Researcher: A protein surface mixes oily side chains with charged ones, and a binder has to cover the first without stranding the second away from water. Here that surface belongs to a CBS domain-containing protein, and the binder is an 82-residue minibinder.

The target sequence is: MTKAADIMHPGAQWVPENETVLRAAQLMRELGVGALPVSDANERLCGIVTDRDIVVGCIAESADPSGTPVGALTKGTPRWIPADADVRDVLREMEEHKIRRLPVIDQNKRLVGMISEADLAHHLSDDLLGEFLEKVYAQ

The starting binder is: PGFSPEQERIFRRVFEQIASRVLRRVPGIDLEDFLQEAALLAYYALLRRGVEVPGMSEAEMRRRLQPLLRQFMRRVARRARQ

Backbone model:
């Protein structure tokens, strides 16, 4: 059974919530990404910050990016998936909530990776659809 | 991620057409959850093939899905006949 940990990009690049918006933007540029997971002091997922959040929540408000913590920009409850979740749960979570990048956390609520649509496309085989159909119709 | 609502309706029609020909039955479990998962798996199968799914026409969608679904349903039918 394929699990979230088997398909994720491990060692996800994240920022502490007290990190500056400026550093988050620099990291986004370096990594070529539009979103970063945000951690609390215990290395637990507490939010996600996007390049749009930076533009709308910091720049458009005339706030200083070097003096604004990323935790001030995070909104809502972050969506995540357990590392031991079945890949089918990953598929449903991403589709239902329209998530293109899904943080993966372990039993201690620590961020251990990220799953993208590309990771799913790369790791899912055509055989999974065939196996799914076989299970249903064998009943 | 996943098919749009219109694309999900197209997927369902194609799936049912092929299933009726190849398998001669519809599954007896919670059909909606089953079709949602099958559609997601098909969506990722198309992404793996480099298909640009957003904006894909109904005709293109049928053209790509029919051989994919037929291939997998024939596998199911062969095993059921053993």
């Amino acid at each position: 059974m394929t699990k979230a940990a088997d398909i994720m990009h491990p060692g996800a690049q994240w920022v502490p919530e007290n990190e500056t918006v400026l550093r988050a933007a620099q990291l986004m540029r370096e990594l070529g990404v539009g979103a970063l997971p945000v951690s609390d002091a215990n290395e637990r997922l507490c939010g996600i910050v996007t390049d749009r959040d930076i533009v709308v929540g910091c720049i458009a408000e005339s706030a200083d990016p070097s003096g604004t913590p990323v935790g001030a920009l995070t909104k809502g409850t972050p969506r995540w998936i357990p590392a031991d979740a079945d890949v089918r749960d990953v598929l449903r979570e991403m589709e239902e909530h329209k998530i293109r990048r899904l943080p993966v956390i372990d039993q201690n609520k620590r961020l251990v990776g990220m799953i993208s649509e590309a990771d799913l496309a790369h790791h899912l085989s055509d055989d999974l659809l065939g196996e799914f159909l076989e299970k249903v119709y064998a009943q | 991620p996943g098919f749009s609502p219109e694309q999900e309706r197209i997927f369902r029609r194609v799936f049912e057409q092929i299933a009726s020909r190849v398998l001669r039955r519809v599954p007896g479990i919670d059909l909606e959850d089953f079709l949602q998962e099958a559609a997601l798996l098909a969506y990722y199968a198309l992404l793996r093939r480099g298909v640009e799914v957003p904006g894909m026409s109904e005709a293109e969608m049928r053209r790509r899905l029919q051989p994919l679904l037929r291939q997998f349903m024939r596998r199911v039918a062969r095993r059921a006949r053993q």

Modeller: Every structure and binding outcome here is computed, and none is measured. Edits are always to the binder, and each round is compared with the baseline, the best design so far.

Researcher: The first edit is R48K, in helix 2. The starting design has no reliable placement, so R48 has no contacts to go on. Is the target predicted to be bound less tightly?

Modeller: No, more tightly, and this becomes the baseline. K48 packs on the target's A121 and hydrogen-bonds to the backbone of A121, H122 and L124. A target helix ends there, and lysine's compact charged tip may suit its exposed carbonyls.

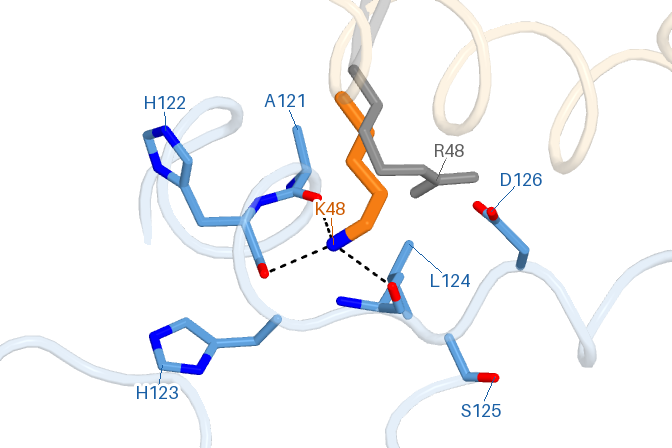
R48K near target residues A121, H122 and L124, with the old side chain gray, the new one orange and the target blue. Here and below, any dashes link polar atoms that lie close in one sampled model; the text follows the consensus of the predictions, so the two can differ.

Researcher: F34 rests on the target's F132, L133 and V136, and Y44 on its L91, E117, L120 and L124. Would F34M/Y44F help or hurt?

Modeller: Hurt, in the prediction, and the binder no longer settles in one place. Losing either the ring at 34 or the hydroxyl at 44 could be responsible.

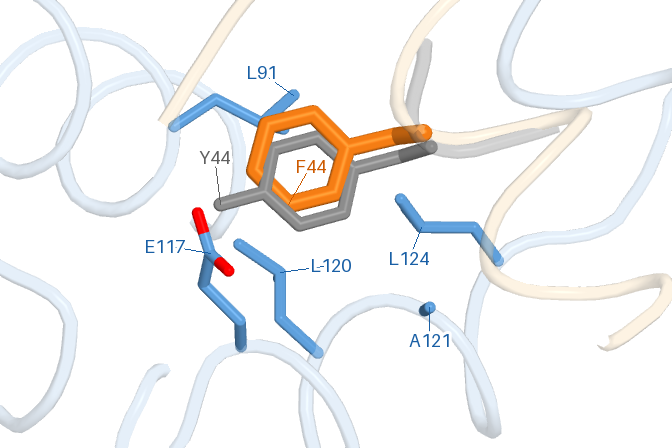
Y44F beside target residues L91, E117, L120 and L124.

Researcher: L23 contacts the target's Y137, and R49 forms a salt bridge with its D126. Does L23V/R49Y strengthen binding?

Modeller: No, predicted binding gets much weaker, with no dependable pose. Valine has less reach and tyrosine has no positive charge, so both contacts may suffer.

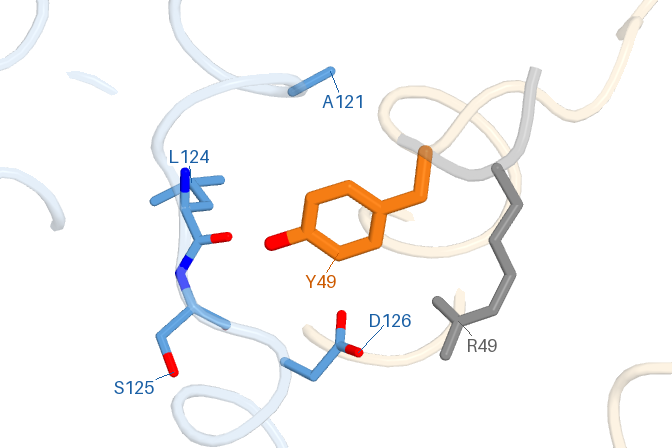
R49Y, laid onto the earlier pose, near target residues S125 and D126.

Researcher: Q36, in helix 2, makes no lasting contact with the target. Should Q36K be considered a downgrade?

Modeller: No, essentially a lateral move in the model, so the baseline stays. K36 finds no steady partner either, which probably explains it. Elsewhere, the binder's A80 replaces its L23 against the target's Y137, and K48 loses its hydrogen bond to A121.

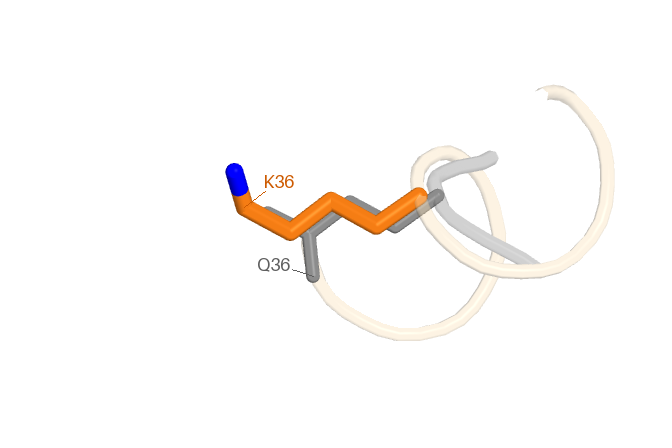
Q36K, with no target residue close enough to draw.

Researcher: V26, in a loop, grazes the target's Y137, while A38 in helix 2 lies against its F132. Is binding expected to be looser after V26W/A38I?

Modeller: Yes, far looser, and the placement becomes uncertain. Both edits add bulk, so crowding at either position is plausible.

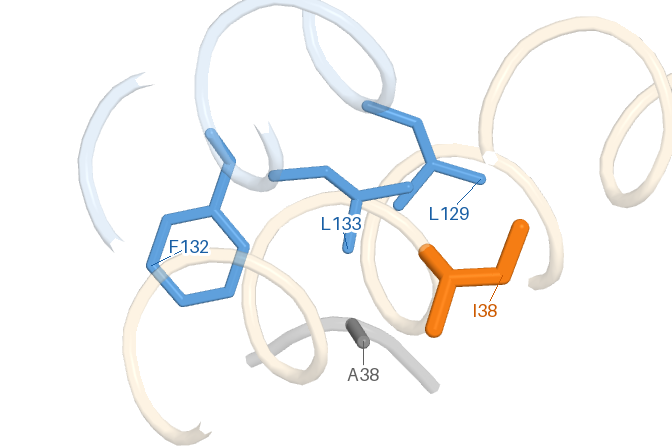
A38I, laid onto the earlier pose, near target residues L129, F132 and L133.

Researcher: Would V26A alone help or hurt, given that light touch on Y137?

Modeller: Neither, really, by the prediction, and it is not kept. A26 still brushes Y137, suggesting that valine's extra methyl groups add little here.

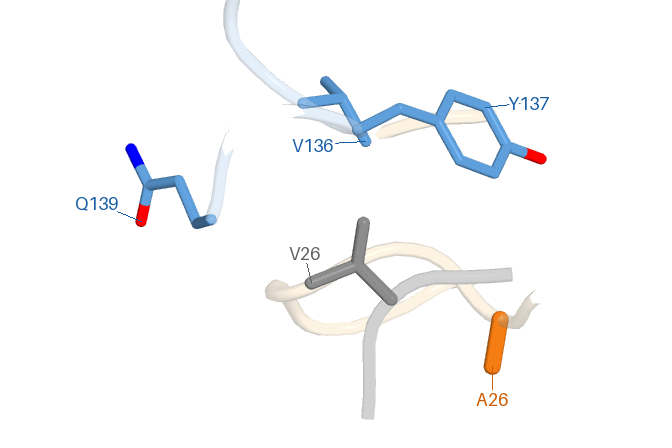
V26A near target residues V136, Y137 and Q139.

Researcher: V26N/L69I changes that position along with L69 in helix 3, which just reaches the target's L129. Does it strengthen binding?

Modeller: No, modelled binding gets weaker, and no trustworthy pose remains. Such marginal contacts don't explain the loss.

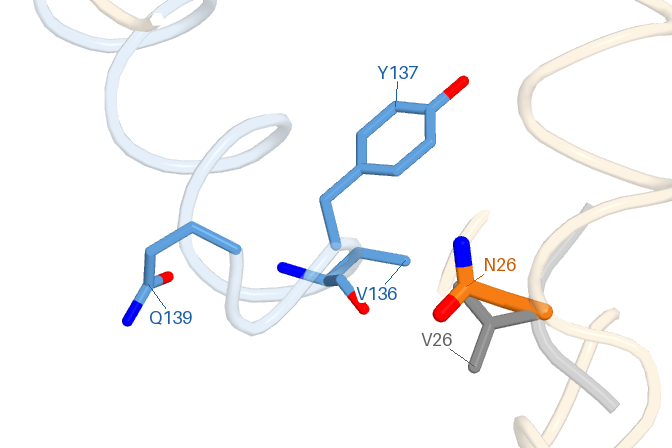
V26N near target residues V136, Y137 and Q139.

Researcher: Y43 and L47 both lie against the target's E117, and Y43 hydrogen-bonds to it. Is Y43K/L47W a downgrade?

Modeller: Yes, a large predicted downgrade, with no clear docking position. Lysine could in principle pair with glutamate, but it may not reproduce tyrosine's geometry, or tryptophan may be too big.

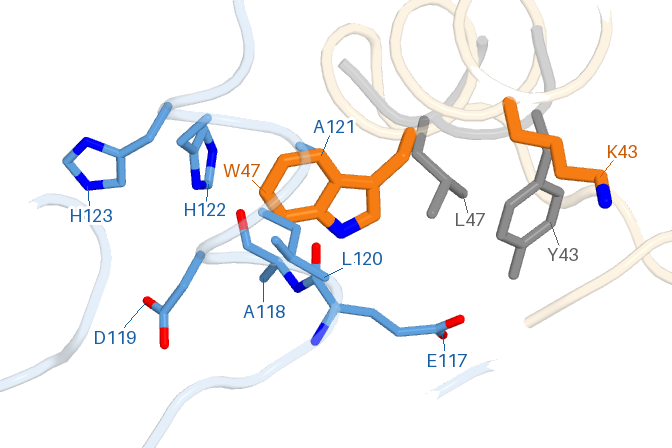
Y43K/L47W, laid onto the earlier pose, near target residues E117, L120 and A121.

Researcher: E37 forms salt bridges with the target's R88 and R92 and touches its F132. L69 only skims L129. Will the target be held less tightly after E37R/L69G?

Modeller: Yes, much less tightly in the model, which cannot place the binder reliably. Arginine facing two arginines should be repelled, though glycine may also destabilize helix 3.

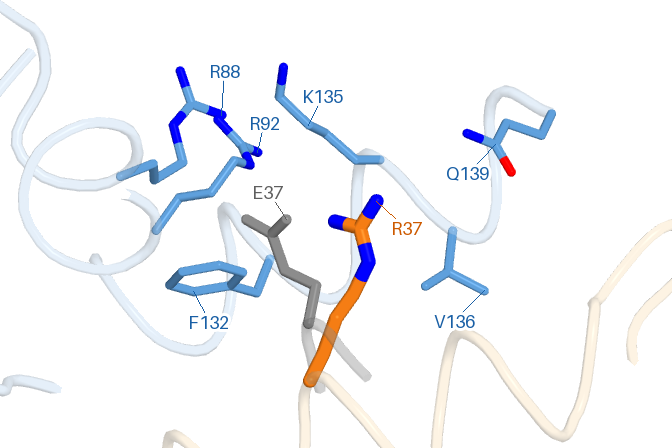
E37R near target residues R88, R92 and F132.

Researcher: P1, at the binder's tip, nestles against the target's K98, I99 and E117. Would P1M help or hurt?

Modeller: It is predicted to hurt badly, leaving the pose unresolved. This edit comes alone, so the position matters. Proline's compact, rigid ring probably fits where a long, flexible methionine does not.

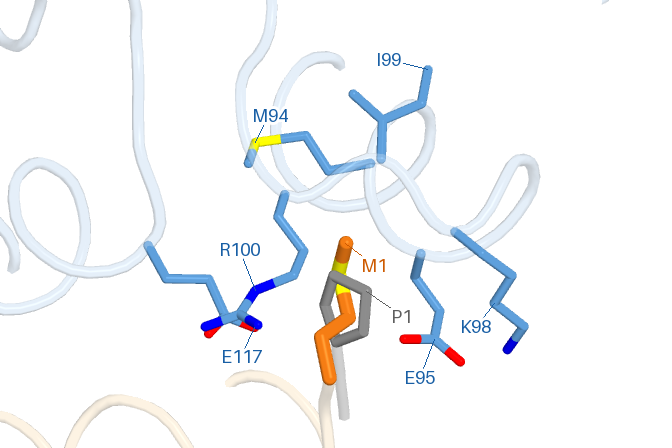
P1M near target residues K98, I99 and E117.

Researcher: L41 packs against the target's L128, L129 and F132. R79, in helix 3, touches its E134 and forms a salt bridge with it. Does L41M/R79H strengthen binding?

Modeller: No, computed binding gets weaker, without a convincing pose. Histidine is shorter and mostly uncharged, so the bridge probably goes, and methionine may fit the oily patch less snugly.

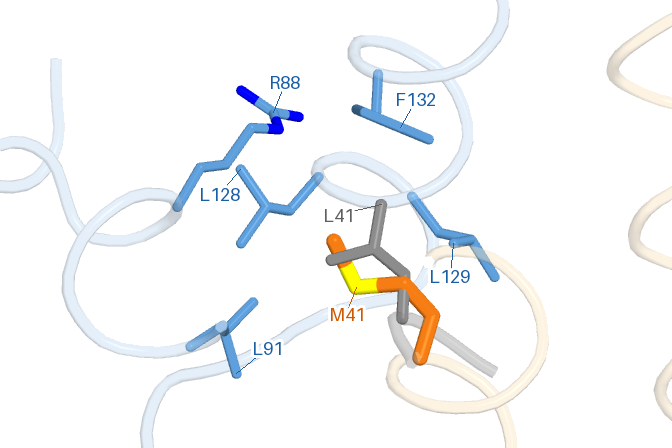
L41M near target residues L128, L129 and F132.

Researcher: A42 is at the edge of contact with the target's L129, and Y43 has its hydrogen bond to E117. Should A42F/Y43H count as a downgrade?

Modeller: Yes, a steep one in the prediction, and the binder's position is left in doubt. Phenylalanine may lack room, or histidine may fall short of E117.

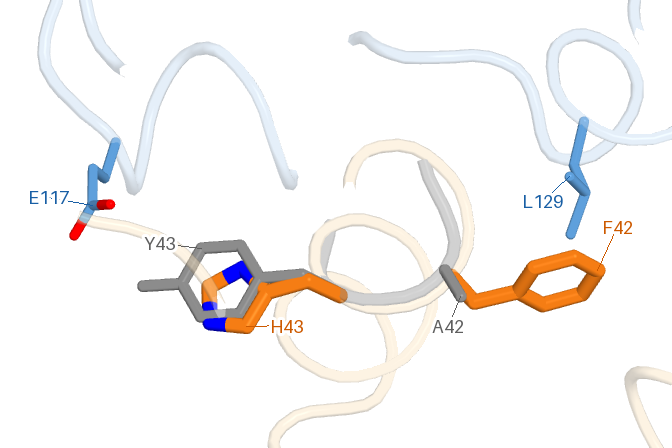
A42F/Y43H, laid onto the earlier pose, near target residues E117 and L129.

Researcher: L41Y/R49Q alters the leucine on the target's oily patch and the arginine paired with its D126. Is the target bound less tightly?

Modeller: Yes, predicted binding is far weaker, and no firm placement emerges. Tyrosine brings bulk and a hydroxyl into a greasy spot, while glutamine drops the charge. Either could be costly.

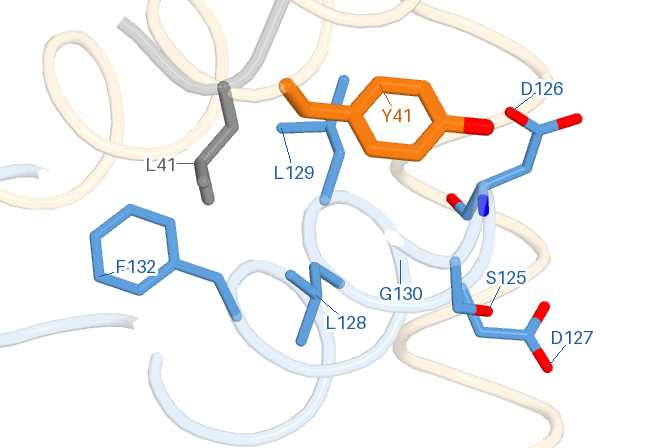
L41Y, laid onto the earlier pose, near target residues L128, L129 and F132.

Researcher: Would L41V/Y43R help or hurt, with L41 on that patch and Y43 bonded to the target's E117?

Modeller: Hurt, and heavily, according to the model, which finds no credible pose. Valine may leave a gap, and arginine may not sit as the ring does. Both positions change only in paired edits, so neither can be blamed alone.

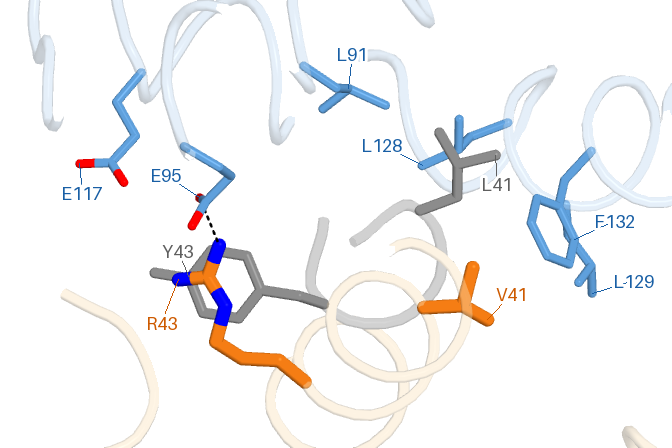
L41V/Y43R near target residues E117, L128, L129 and F132.

Researcher: E37 bridges the target's R88 and R92 beside F132, and Q71 in helix 3 has no regular partner. Does E37D/Q71R strengthen binding?

Modeller: Yes, it strengthens predicted binding and becomes the baseline. D37 keeps the R92 bridge, and both touches and hydrogen-bonds to the target's Y137. R71 gains a salt bridge with D126. The binder's D33 and F34 add backbone hydrogen bonds with Y137, while its F15, L23 and F34 lose packing on L133, Y137 and F132 respectively. Keeping the acid and adding a charge pair both look useful, but the credit can't be divided.

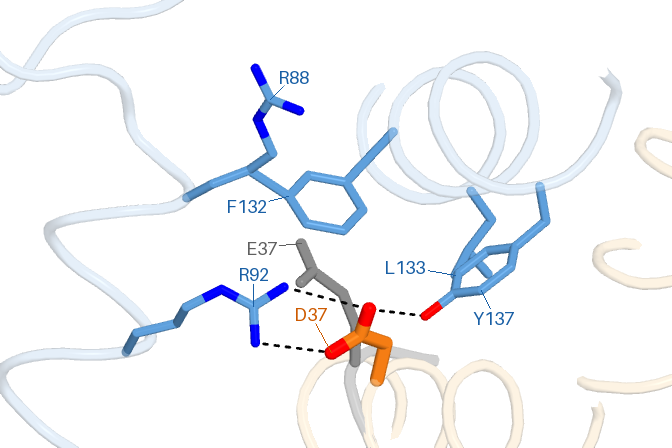
E37D near target residues R88, R92 and Y137.

Researcher: On this baseline, Q36 still lacks a steady contact, and A80 in helix 3 rests on the target's A138. Is Q36K/A80L a downgrade?

Modeller: No, a large predicted upgrade, and both edits are kept. L80 packs on the target's L133, and K36 on its R92. The binder's P1 gains M94 and its D33 bridges to R88, though its E8 comes near the like-charged E95. Three contacts go: binder L41 with L133, K48's hydrogen bond to H122, and R49's bridge to D126. Leucine plausibly covers more oily surface, but Q36K was neutral only on an older baseline, so it may contribute here.

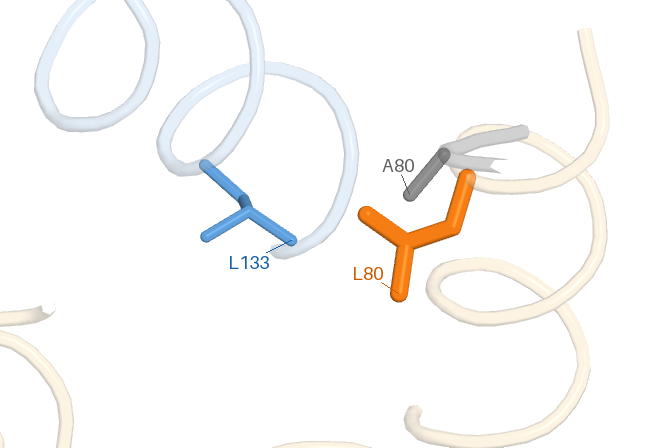
A80L beside target residue L133, with the old binder laid onto the new pose.

Researcher: Which design is best overall?

Modeller: The one carrying Q36K/E37D/R48K/Q71R/A80L. It has a confidently modelled interface and is predicted to bind far better than the start.

Its sequence is: PGFSPEQERIFRRVFEQIASRVLRRVPGIDLEDFLKDAALLAYYALLKRGVEVPGMSEAEMRRRLQPLLRRFMRRVARRLRQ

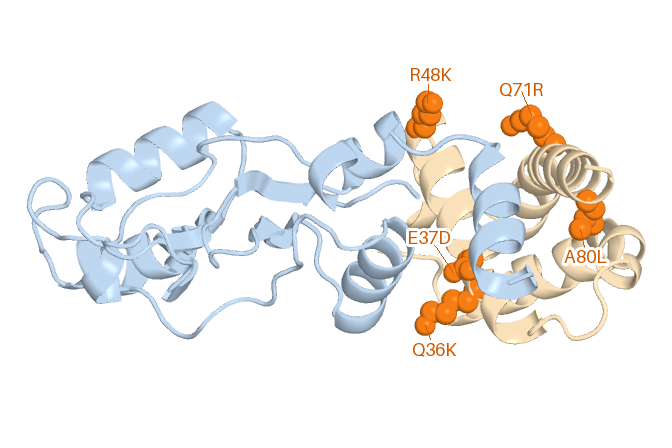
The final complex, with the target pale blue, the binder pale orange and side chains that differ from the start as orange spheres.

Researcher: What does this target want from a binder?

Modeller: The predictions favor a hydrophobic centre with matched charges around it. Binder F34, A38, L41, F72, V76 and L80 cover the target's L128, L129, F132 and L133, while L40 and Y44 meet its L91. Acids at binder positions 33 and 37 face the target's R88 and R92 and also engage Y137. Arginines at 71 and 79 pair with its D126, D127 and E134.

They also favor proline at binder position 1, lysine at 48, and tyrosine at 43 to hydrogen-bond with the target's E117. Methionine at 1 is the clearest thing to avoid. On the weaker evidence of paired edits, avoid a positive charge at 37, bulk at 38 or 42, and replacing L41 or Y43.